Biochemist: The target is a PX domain-containing protein from Bilateria.

Target sequence: MATKAKQDKIWFFDVTDPQLHPNGFTIYRVTCKVFMINSPESLTETVVWKRYNDFKQLFKAMFSLHRALHRRDKFPEFAKPKVFGIFEESVIEERRQSALRLLRFISEQPHLSNSNVLRKFLEVVLYF

Starting antibody Fv, numbered sequentially along each chain: VH: QVQLQQSGPELVKPGASVKISCKASGYTFTKYWMNWVKQRPGQGLEWIGRIYPETGFTNYSEKFKGKATLTADKSSSTAYMHLSSLTSVDSAVYFCARLPSPIEEDPGDSYWGQGTSVTVSS VL: DILLTQSPAILSVSPGERVSLSCRASQSISNNLHWYQQRTNGSPRPLIKYASTLESGIPSRFSGSGSGTDFTLNINSVESEDIADYFCQQNSYSRITFGAGTKLELK

Folding the sequences together gives this model.
Amino acid sequence: MATKAKQDKIWFFDVTDPQLHPNGFTIYRVTCKVFMINSPESLTETVVWKRYNDFKQLFKAMFSLHRALHRRDKFPEFAKPKVFGIFEESVIEERRQSALRLLRFISEQPHLSNSNVLRKFLEVVLYF
Amino acid sequence: QVQLQQSGPELVKPGASVKISCKASGYTFTKYWMNWVKQRPGQGLEWIGRIYPETGFTNYSEKFKGKATLTADKSSSTAYMHLSSLTSVDSAVYFCARLPSPIEEDPGDSYWGQGTSVTVSS
Amino acid sequence: DILLTQSPAILSVSPGERVSLSCRASQSISNNLHWYQQRTNGSPRPLIKYASTLESGIPSRFSGSGSGTDFTLNINSVESEDIADYFCQQNSYSRITFGAGTKLELK
Repeated sequence: MATKAKQDKIWFFDVTDPQLHPNGFTIYRVTCKVFMINSPESLTETVVWKRYNDFKQLFKAMFSLHRALHRRDKFPEFAKPKVFGIFEESVIEERRQSALRLLRFISEQPHLSNSNVLRKFLEVVLYF
Repeated sequence: QVQLQQSGPELVKPGASVKISCKASGYTFTKYWMNWVKQRPGQGLEWIGRIYPETGFTNYSEKFKGKATLTADKSSSTAYMHLSSLTSVDSAVYFCARLPSPIEEDPGDSYWGQGTSVTVSS
Repeated sequence: DILLTQSPAILSVSPGERVSLSCRASQSISNNLHWYQQRTNGSPRPLIKYASTLESGIPSRFSGSGSGTDFTLNINSVESEDIADYFCQQNSYSRITFGAGTKLELK
């Protein structure tokens, strides 16, 4: 059955504040605001810190989910792995923009935004 | 009460090396980045690099790669900066500092050492 | 590296004046901009963290504002002990940088 999930929530994402983690990787602040369409006072905000590999895993899972529903909407490209220069400002910014584009796409697709994949991605992960 | 106590002034000849220490007290030394900053007389502040004492992970300004080497001794809560192949442009005051980081559990205050003067003279 | 441009380079003021010091980043750094005061022969003194949060013990005449690329340090009514150099500093991406500073001096 092709699922036409009802849009009953408004999602806003931002990806900011790339920081060098003491274990040698970049982490990004993901801010998620969500509220029910008919209840603006229901606004909740979640802030989690994520690294490139977390976004890559989110991308793969969301891509698979999107294809499983036979959607033909163009899925956004994601930043490719790099061997060098992972701390160069241009690489960090490219990855930040890729993550933001992915999350914005998810926010526009109810079958993705209502998924357990997104819910688990937004669970807090302690990086120390 | 947080304190960063640096070693005393150094007068050295060109080509020599110097090692500056920064002893931390009043907080958990291993759980915060320790930064090093250079200031020439009448000039601004230049970030040299930082070390995370728990892991020994270092991160340097491109300008100071090959010039500065940062280490930390967890047992004495002391950070060190080694400066090599000194020339007159290395004459400066050098600070250790704990600077803001958004991933720290507490958005704590910043702290600076008193500075260590290094003079390179022929 | 992210360039922080401070203006003006030198600002001459009389006691009691309101002053604004500018710091502009070459790319967005969100609110990761911090301000320091440095008196002659002194160590930098932290004033403002995360654009607008006063450090402990800093008088309320100091305030900070801005986000993204444009940041301002305000001193509501300058006192003689405020004569110093003022630096902004960012901690975004992989490397920390400082602005060149603004020298605040008496007329």

Structural biologist: Every structure here is computed, and every verdict on binding is a prediction from a modeled interface, not a measurement.

Biochemist: What happens with VH P107S and VL Y93F together?

Structural biologist: VH Pro107 makes no lasting target contact. VL Tyr93, in CDR-L3, lies against target Pro18, Glu89, Ile92 and Glu93, hydrogen-bonding to Glu93 and, backbone to backbone, to Pro18. The variant is a far poorer predicted binder, with no reliable pose. Losing the tyrosine hydroxyl may matter, but so may loosening CDR-H3 by removing a proline.

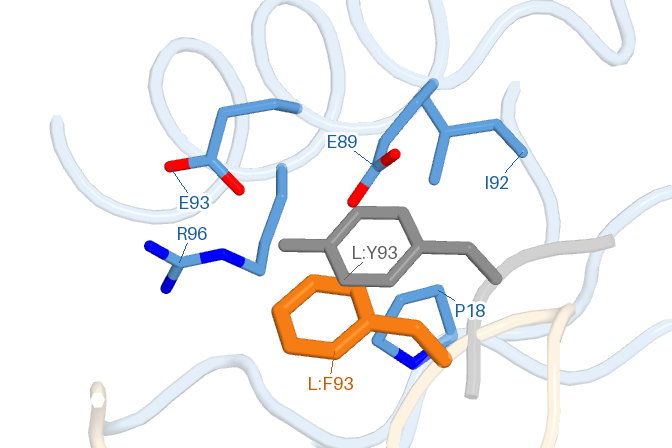
VL Y93F beside target Pro18, Glu89, Ile92 and Glu93, with the old side chain gray, the new one orange and target residues blue. Each close-up shows one of several predicted models, with close polar atoms joined by dashes; the description keeps to bonds found in a majority of the models.

Biochemist: And VH T55E with F57S?

Structural biologist: In CDR-H2, Thr55 hydrogen-bonds to the backbone of target Pro22, while Phe57 covers target Leu20, Pro22 and Gly24. Predicted binding is much poorer, and the placement is uncertain. Two polar replacements probably suit this nonpolar patch badly.

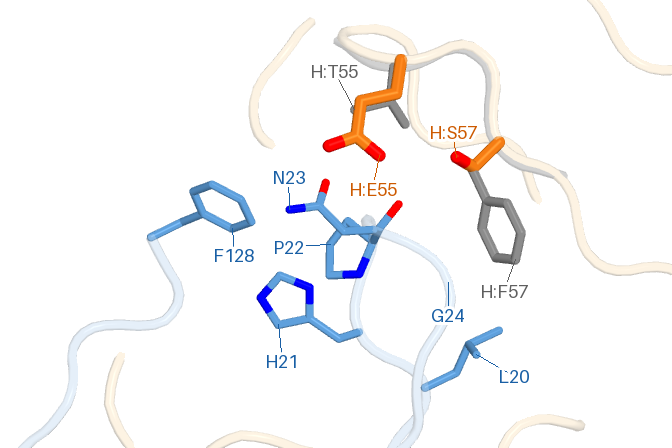
VH T55E and F57S, overlaid on the baseline pose, near target Leu20, Pro22 and Gly24.

Biochemist: What about VH F57R with VL S94A?

Structural biologist: Phe57 covers that same patch, and VL Ser94 touches target Phe87 and hydrogen-bonds to its backbone. This is also a much poorer predicted binder, without a dependable pose. Either a charge on the patch or the missing serine hydroxyl could be responsible.

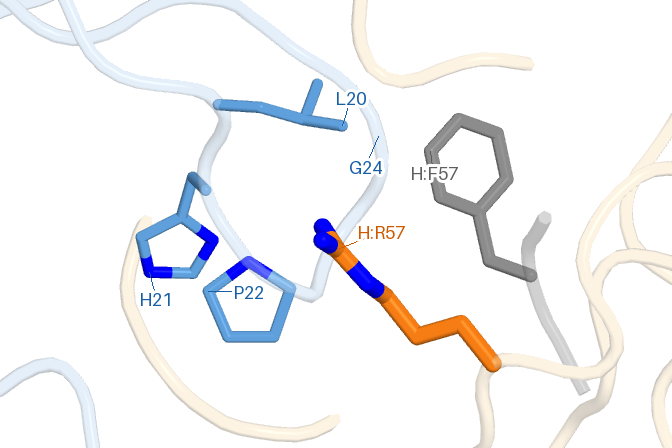
VH F57R near target Leu20, Pro22 and Gly24.

Biochemist: What does VH F57L do alone?

Structural biologist: It replaces the ring over target Leu20, Pro22 and Gly24 with a branched hydrocarbon. Predicted binding is about the same, so the baseline keeps Phe57. Leucine still meets Leu20 and Pro22, though not Gly24, suggesting that nonpolar contact matters more than aromaticity.

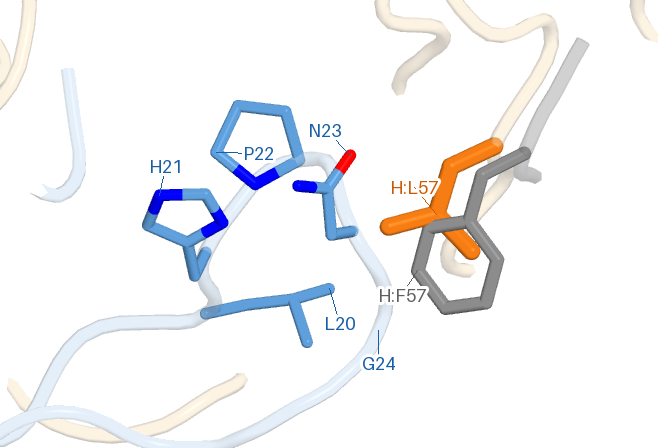
VH F57L near target Leu20, Pro22 and Gly24.

Biochemist: How does VH Y52V with VL S30K fare?

Structural biologist: VH Tyr52 rests on target Pro22, and VL Ser30, in CDR-L1, hydrogen-bonds to target Asp17. The pair gives a far poorer predicted binder that cannot be placed with confidence. Valine may be too short to reach the proline, or lysine too long for its site despite the nearby negative charge.

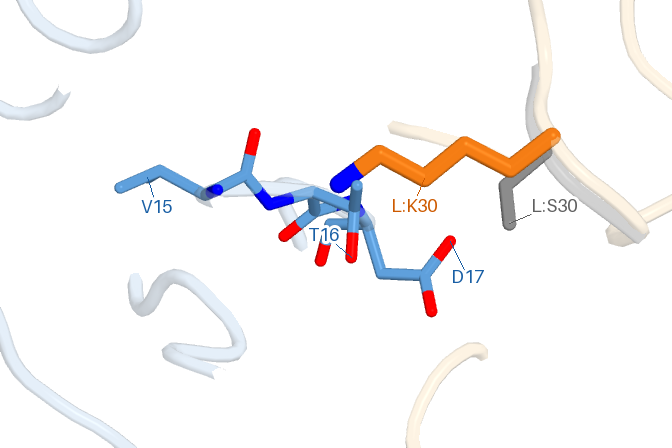
VL S30K, overlaid on the baseline pose, near target Thr16 and Asp17.

Biochemist: And VL N91D?

Structural biologist: Asn91 makes a backbone hydrogen bond to target Gln19. The variant is a better predicted binder and becomes the baseline. Aspartate, similar in shape but charged, keeps that bond. Elsewhere, VH Phe57 gains contact with target Phe87, while VH Ile103 leaves target Trp49 and VL Ile2 loses its backbone bond to target Glu89. These shifts don't clearly explain the gain.

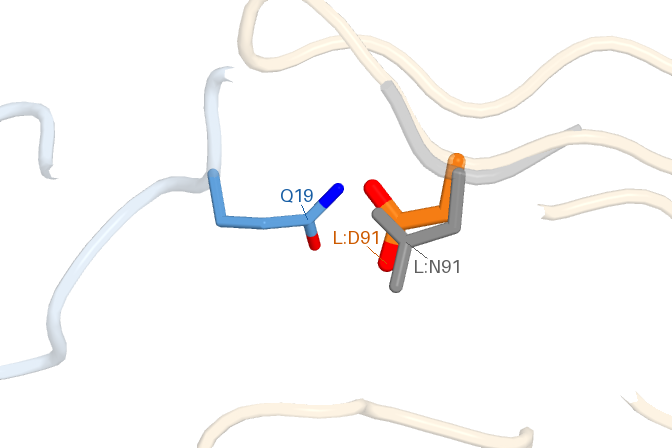
VL N91D beside target Gln19.

Biochemist: On that baseline, what about VL S92G with Y93D?

Structural biologist: Ser92 only grazes target Pro18 and Gln19. Tyr93 has its earlier contacts plus a hydrogen bond to target Arg96. The result is a much poorer predicted binder with no settled pose. Aspartate removes the ring and would bring negative charge near target Glu89 and Glu93, while glycine may slacken the loop.

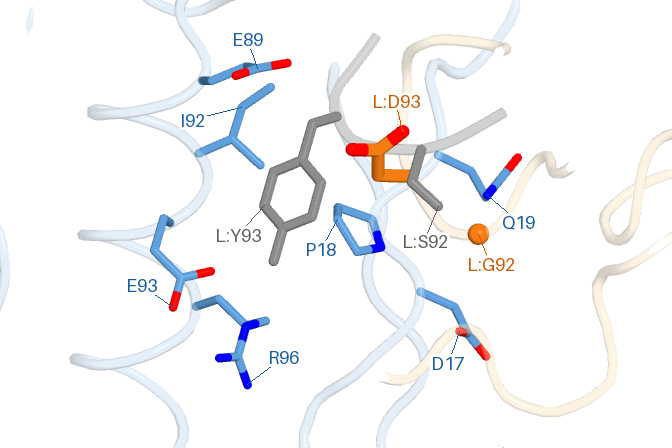
VL S92G and Y93D near target Pro18, Gln19, Glu89, Glu93 and Arg96.

Biochemist: What comes of VH E104Y with VL S30T?

Structural biologist: VH Glu104 has no persistent target contact, and VL Ser30 now hydrogen-bonds to target Asp17 and Arg29. Together they yield a better predicted binder, so both carry forward. Thr30 drops the Arg29 bond but keeps the one to Asp17 and nestles against target Thr16 and Asp17, plausibly through its extra methyl group. Tyr104 makes no lasting contact either, though nearby VH Pro102 picks up target Trp49 and VH Ile103 loses target Ile27. Either mutation could account for the gain.

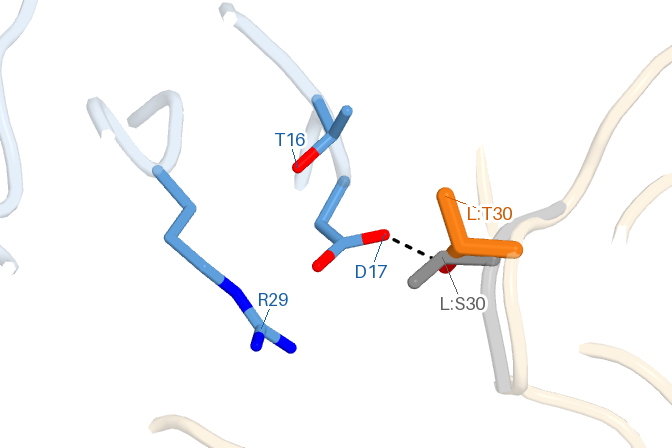
VL S30T beside target Thr16, Asp17 and Arg29.

Biochemist: And VH R50F with VL Y93Q?

Structural biologist: VH Arg50 leans on target Leu20, and VL Tyr93 bridges target Pro18 and the helix carrying Glu89, Ile92 and Glu93. Predicted binding comes out far poorer, with no trustworthy pose. Glutamine can hydrogen-bond but lacks tyrosine's broad face, and a rigid ring may not fit where the flexible arginine does.

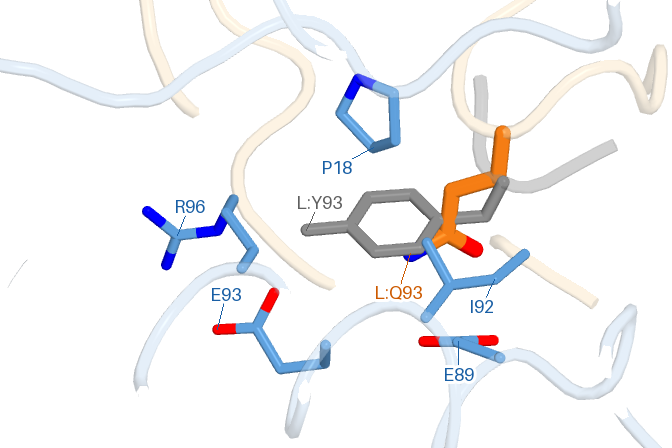
VL Y93Q, overlaid on the baseline pose, near target Pro18, Glu89, Ile92 and Glu93.

Biochemist: What about VH F57E by itself?

Structural biologist: Phe57 sits over target Leu20, Pro22 and Gly24. This one mutation makes a far poorer predicted binder, and the pose becomes uncertain. Since leucine is tolerated, the likely trouble is a carboxylate shedding water against a nonpolar surface.

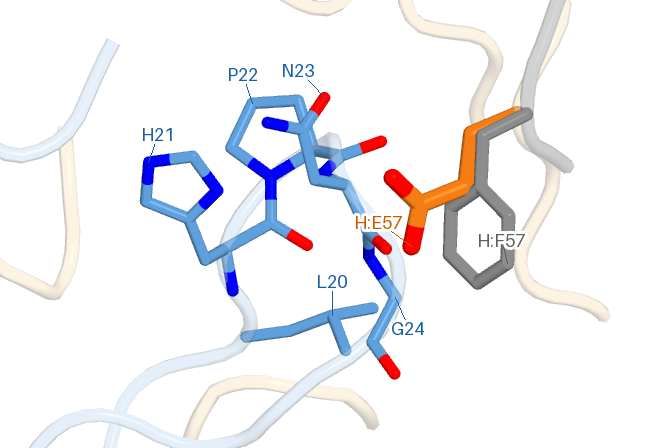
VH F57E, overlaid on the baseline pose, near target Leu20, Pro22 and Gly24.

Biochemist: How about VH I103Q with VL S92G?

Structural biologist: In this baseline VH Ile103 touches target Pro22, while VL Ser92 brushes target Pro18 and Gln19. The variant is a much poorer predicted binder, lacking a reliable pose. Glutamine may weaken the nonpolar contact, but S92G appears in an earlier poor variant too, so loop flexibility is equally suspect.

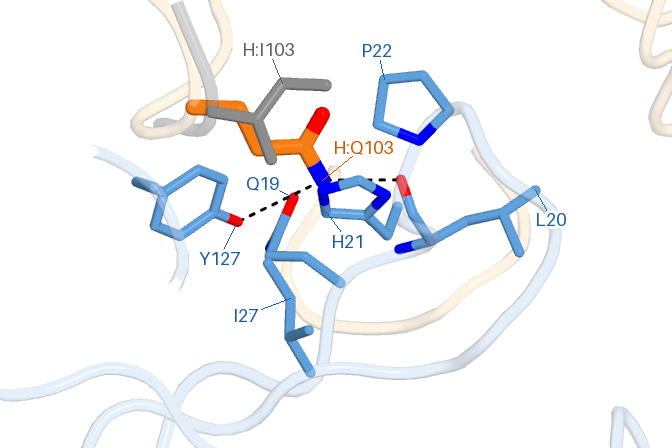
VH I103Q near target Leu20, His21, Pro22 and Ile27.

Biochemist: What happens with VH S101H and P102M?

Structural biologist: In CDR-H3, Ser101 scarcely reaches target Gln19, and Pro102 contacts target Gln19 and Trp49. Here we get a better predicted binder, and both mutations join the baseline. His101 hydrogen-bonds to the backbone of target Leu20, and Met102 keeps proline's contacts while adding target Asp17. The longer side chains seem to reach more of the target, outweighing a lost bond between VL Asn32 and Asp17, though their contributions can't be separated.

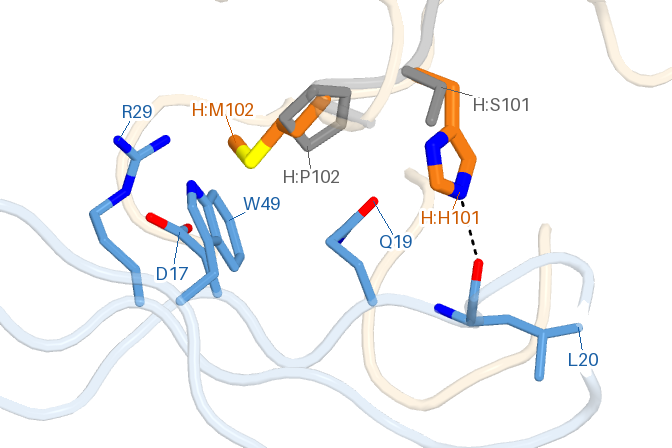
VH S101H and P102M near target Asp17, Gln19, Leu20 and Trp49.

Biochemist: And VL S92P with Y93F?

Structural biologist: Ser92 still skims target Pro18 and Gln19, and Tyr93 spans target Pro18, Glu89, Ile92 and Glu93, hydrogen-bonding to Pro18 and Glu93. Compared with the baseline, this is a far poorer predicted binder. Pro92 makes only glancing contact, and Phe93 keeps the packing except at Glu93 but loses both hydrogen bonds. VL Asn32 regains its bond to target Asp17, and VL Ser94 trades packing on target Phe87 for a bond to its backbone. The missing hydroxyl probably costs the Glu93 bond, and proline may distort the loop.

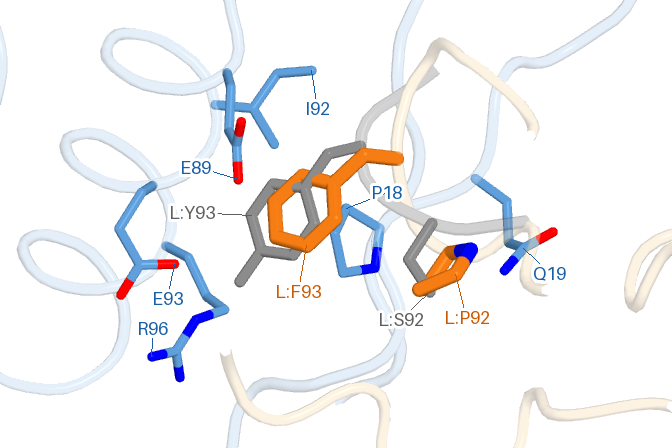
VL S92P and Y93F near target Pro18, Gln19, Glu89, Ile92 and Glu93.

Biochemist: What about VH F57N with Y104F?

Structural biologist: Phe57 contacts target Leu20, Pro22, Gly24 and Phe87, while Tyr104 has no lasting partner. The variant is a poorer predicted binder, so the baseline stands. Asn57 hydrogen-bonds to the Pro22 backbone but gives up the ring's packing, and Phe104 makes no stable contact. VH Ile103 gains target His21, and VL Ser94 loses Phe87. The lost nonpolar cover is the likeliest cause, although Y104F may contribute.

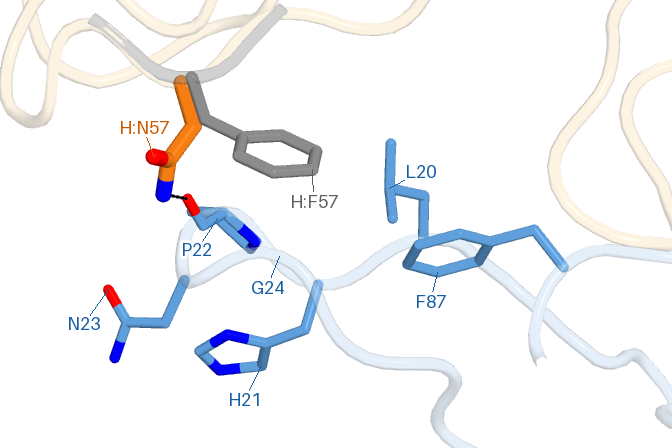
VH F57N near target Leu20, Pro22, Gly24 and Phe87.

Biochemist: Which design is best overall?

Structural biologist: The one carrying VH S101H, P102M and E104Y with VL S30T and N91D. It is a far better predicted binder than the start, with a confidently modeled interface.

Its sequence: VH: QVQLQQSGPELVKPGASVKISCKASGYTFTKYWMNWVKQRPGQGLEWIGRIYPETGFTNYSEKFKGKATLTADKSSSTAYMHLSSLTSVDSAVYFCARLPHMIYEDPGDSYWGQGTSVTVSS VL: DILLTQSPAILSVSPGERVSLSCRASQSITNNLHWYQQRTNGSPRPLIKYASTLESGIPSRFSGSGSGTDFTLNINSVESEDIADYFCQQDSYSRITFGAGTKLELK

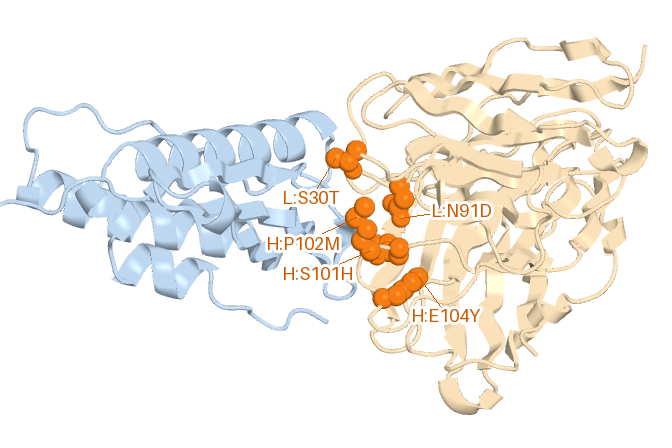
The final complex, with the target pale blue, the binder pale orange and side chains that differ from the start as orange spheres.

Biochemist: So what does this target want from a binder?

Structural biologist: The predictions favor nonpolar cover over target Leu20 and Pro22, supplied by VH Trp33, Tyr52, Ile103 and Phe57, where leucine also serves. They favor tyrosine at VL 93, offering both a ring and a hydroxyl between target Pro18 and the helix, though it is never mutated alone. Around target Asp17 to Leu20, the preferred combination is a small hydroxyl-bearing threonine at VL 30, aspartate at VL 91, a hydrogen-bonding histidine at VH 101, and methionine at VH 102 reaching target Trp49. They argue against charged or polar residues at VH 57, most clearly glutamate, and, less certainly, against replacing VL Tyr93 or putting glycine or proline at VL 92.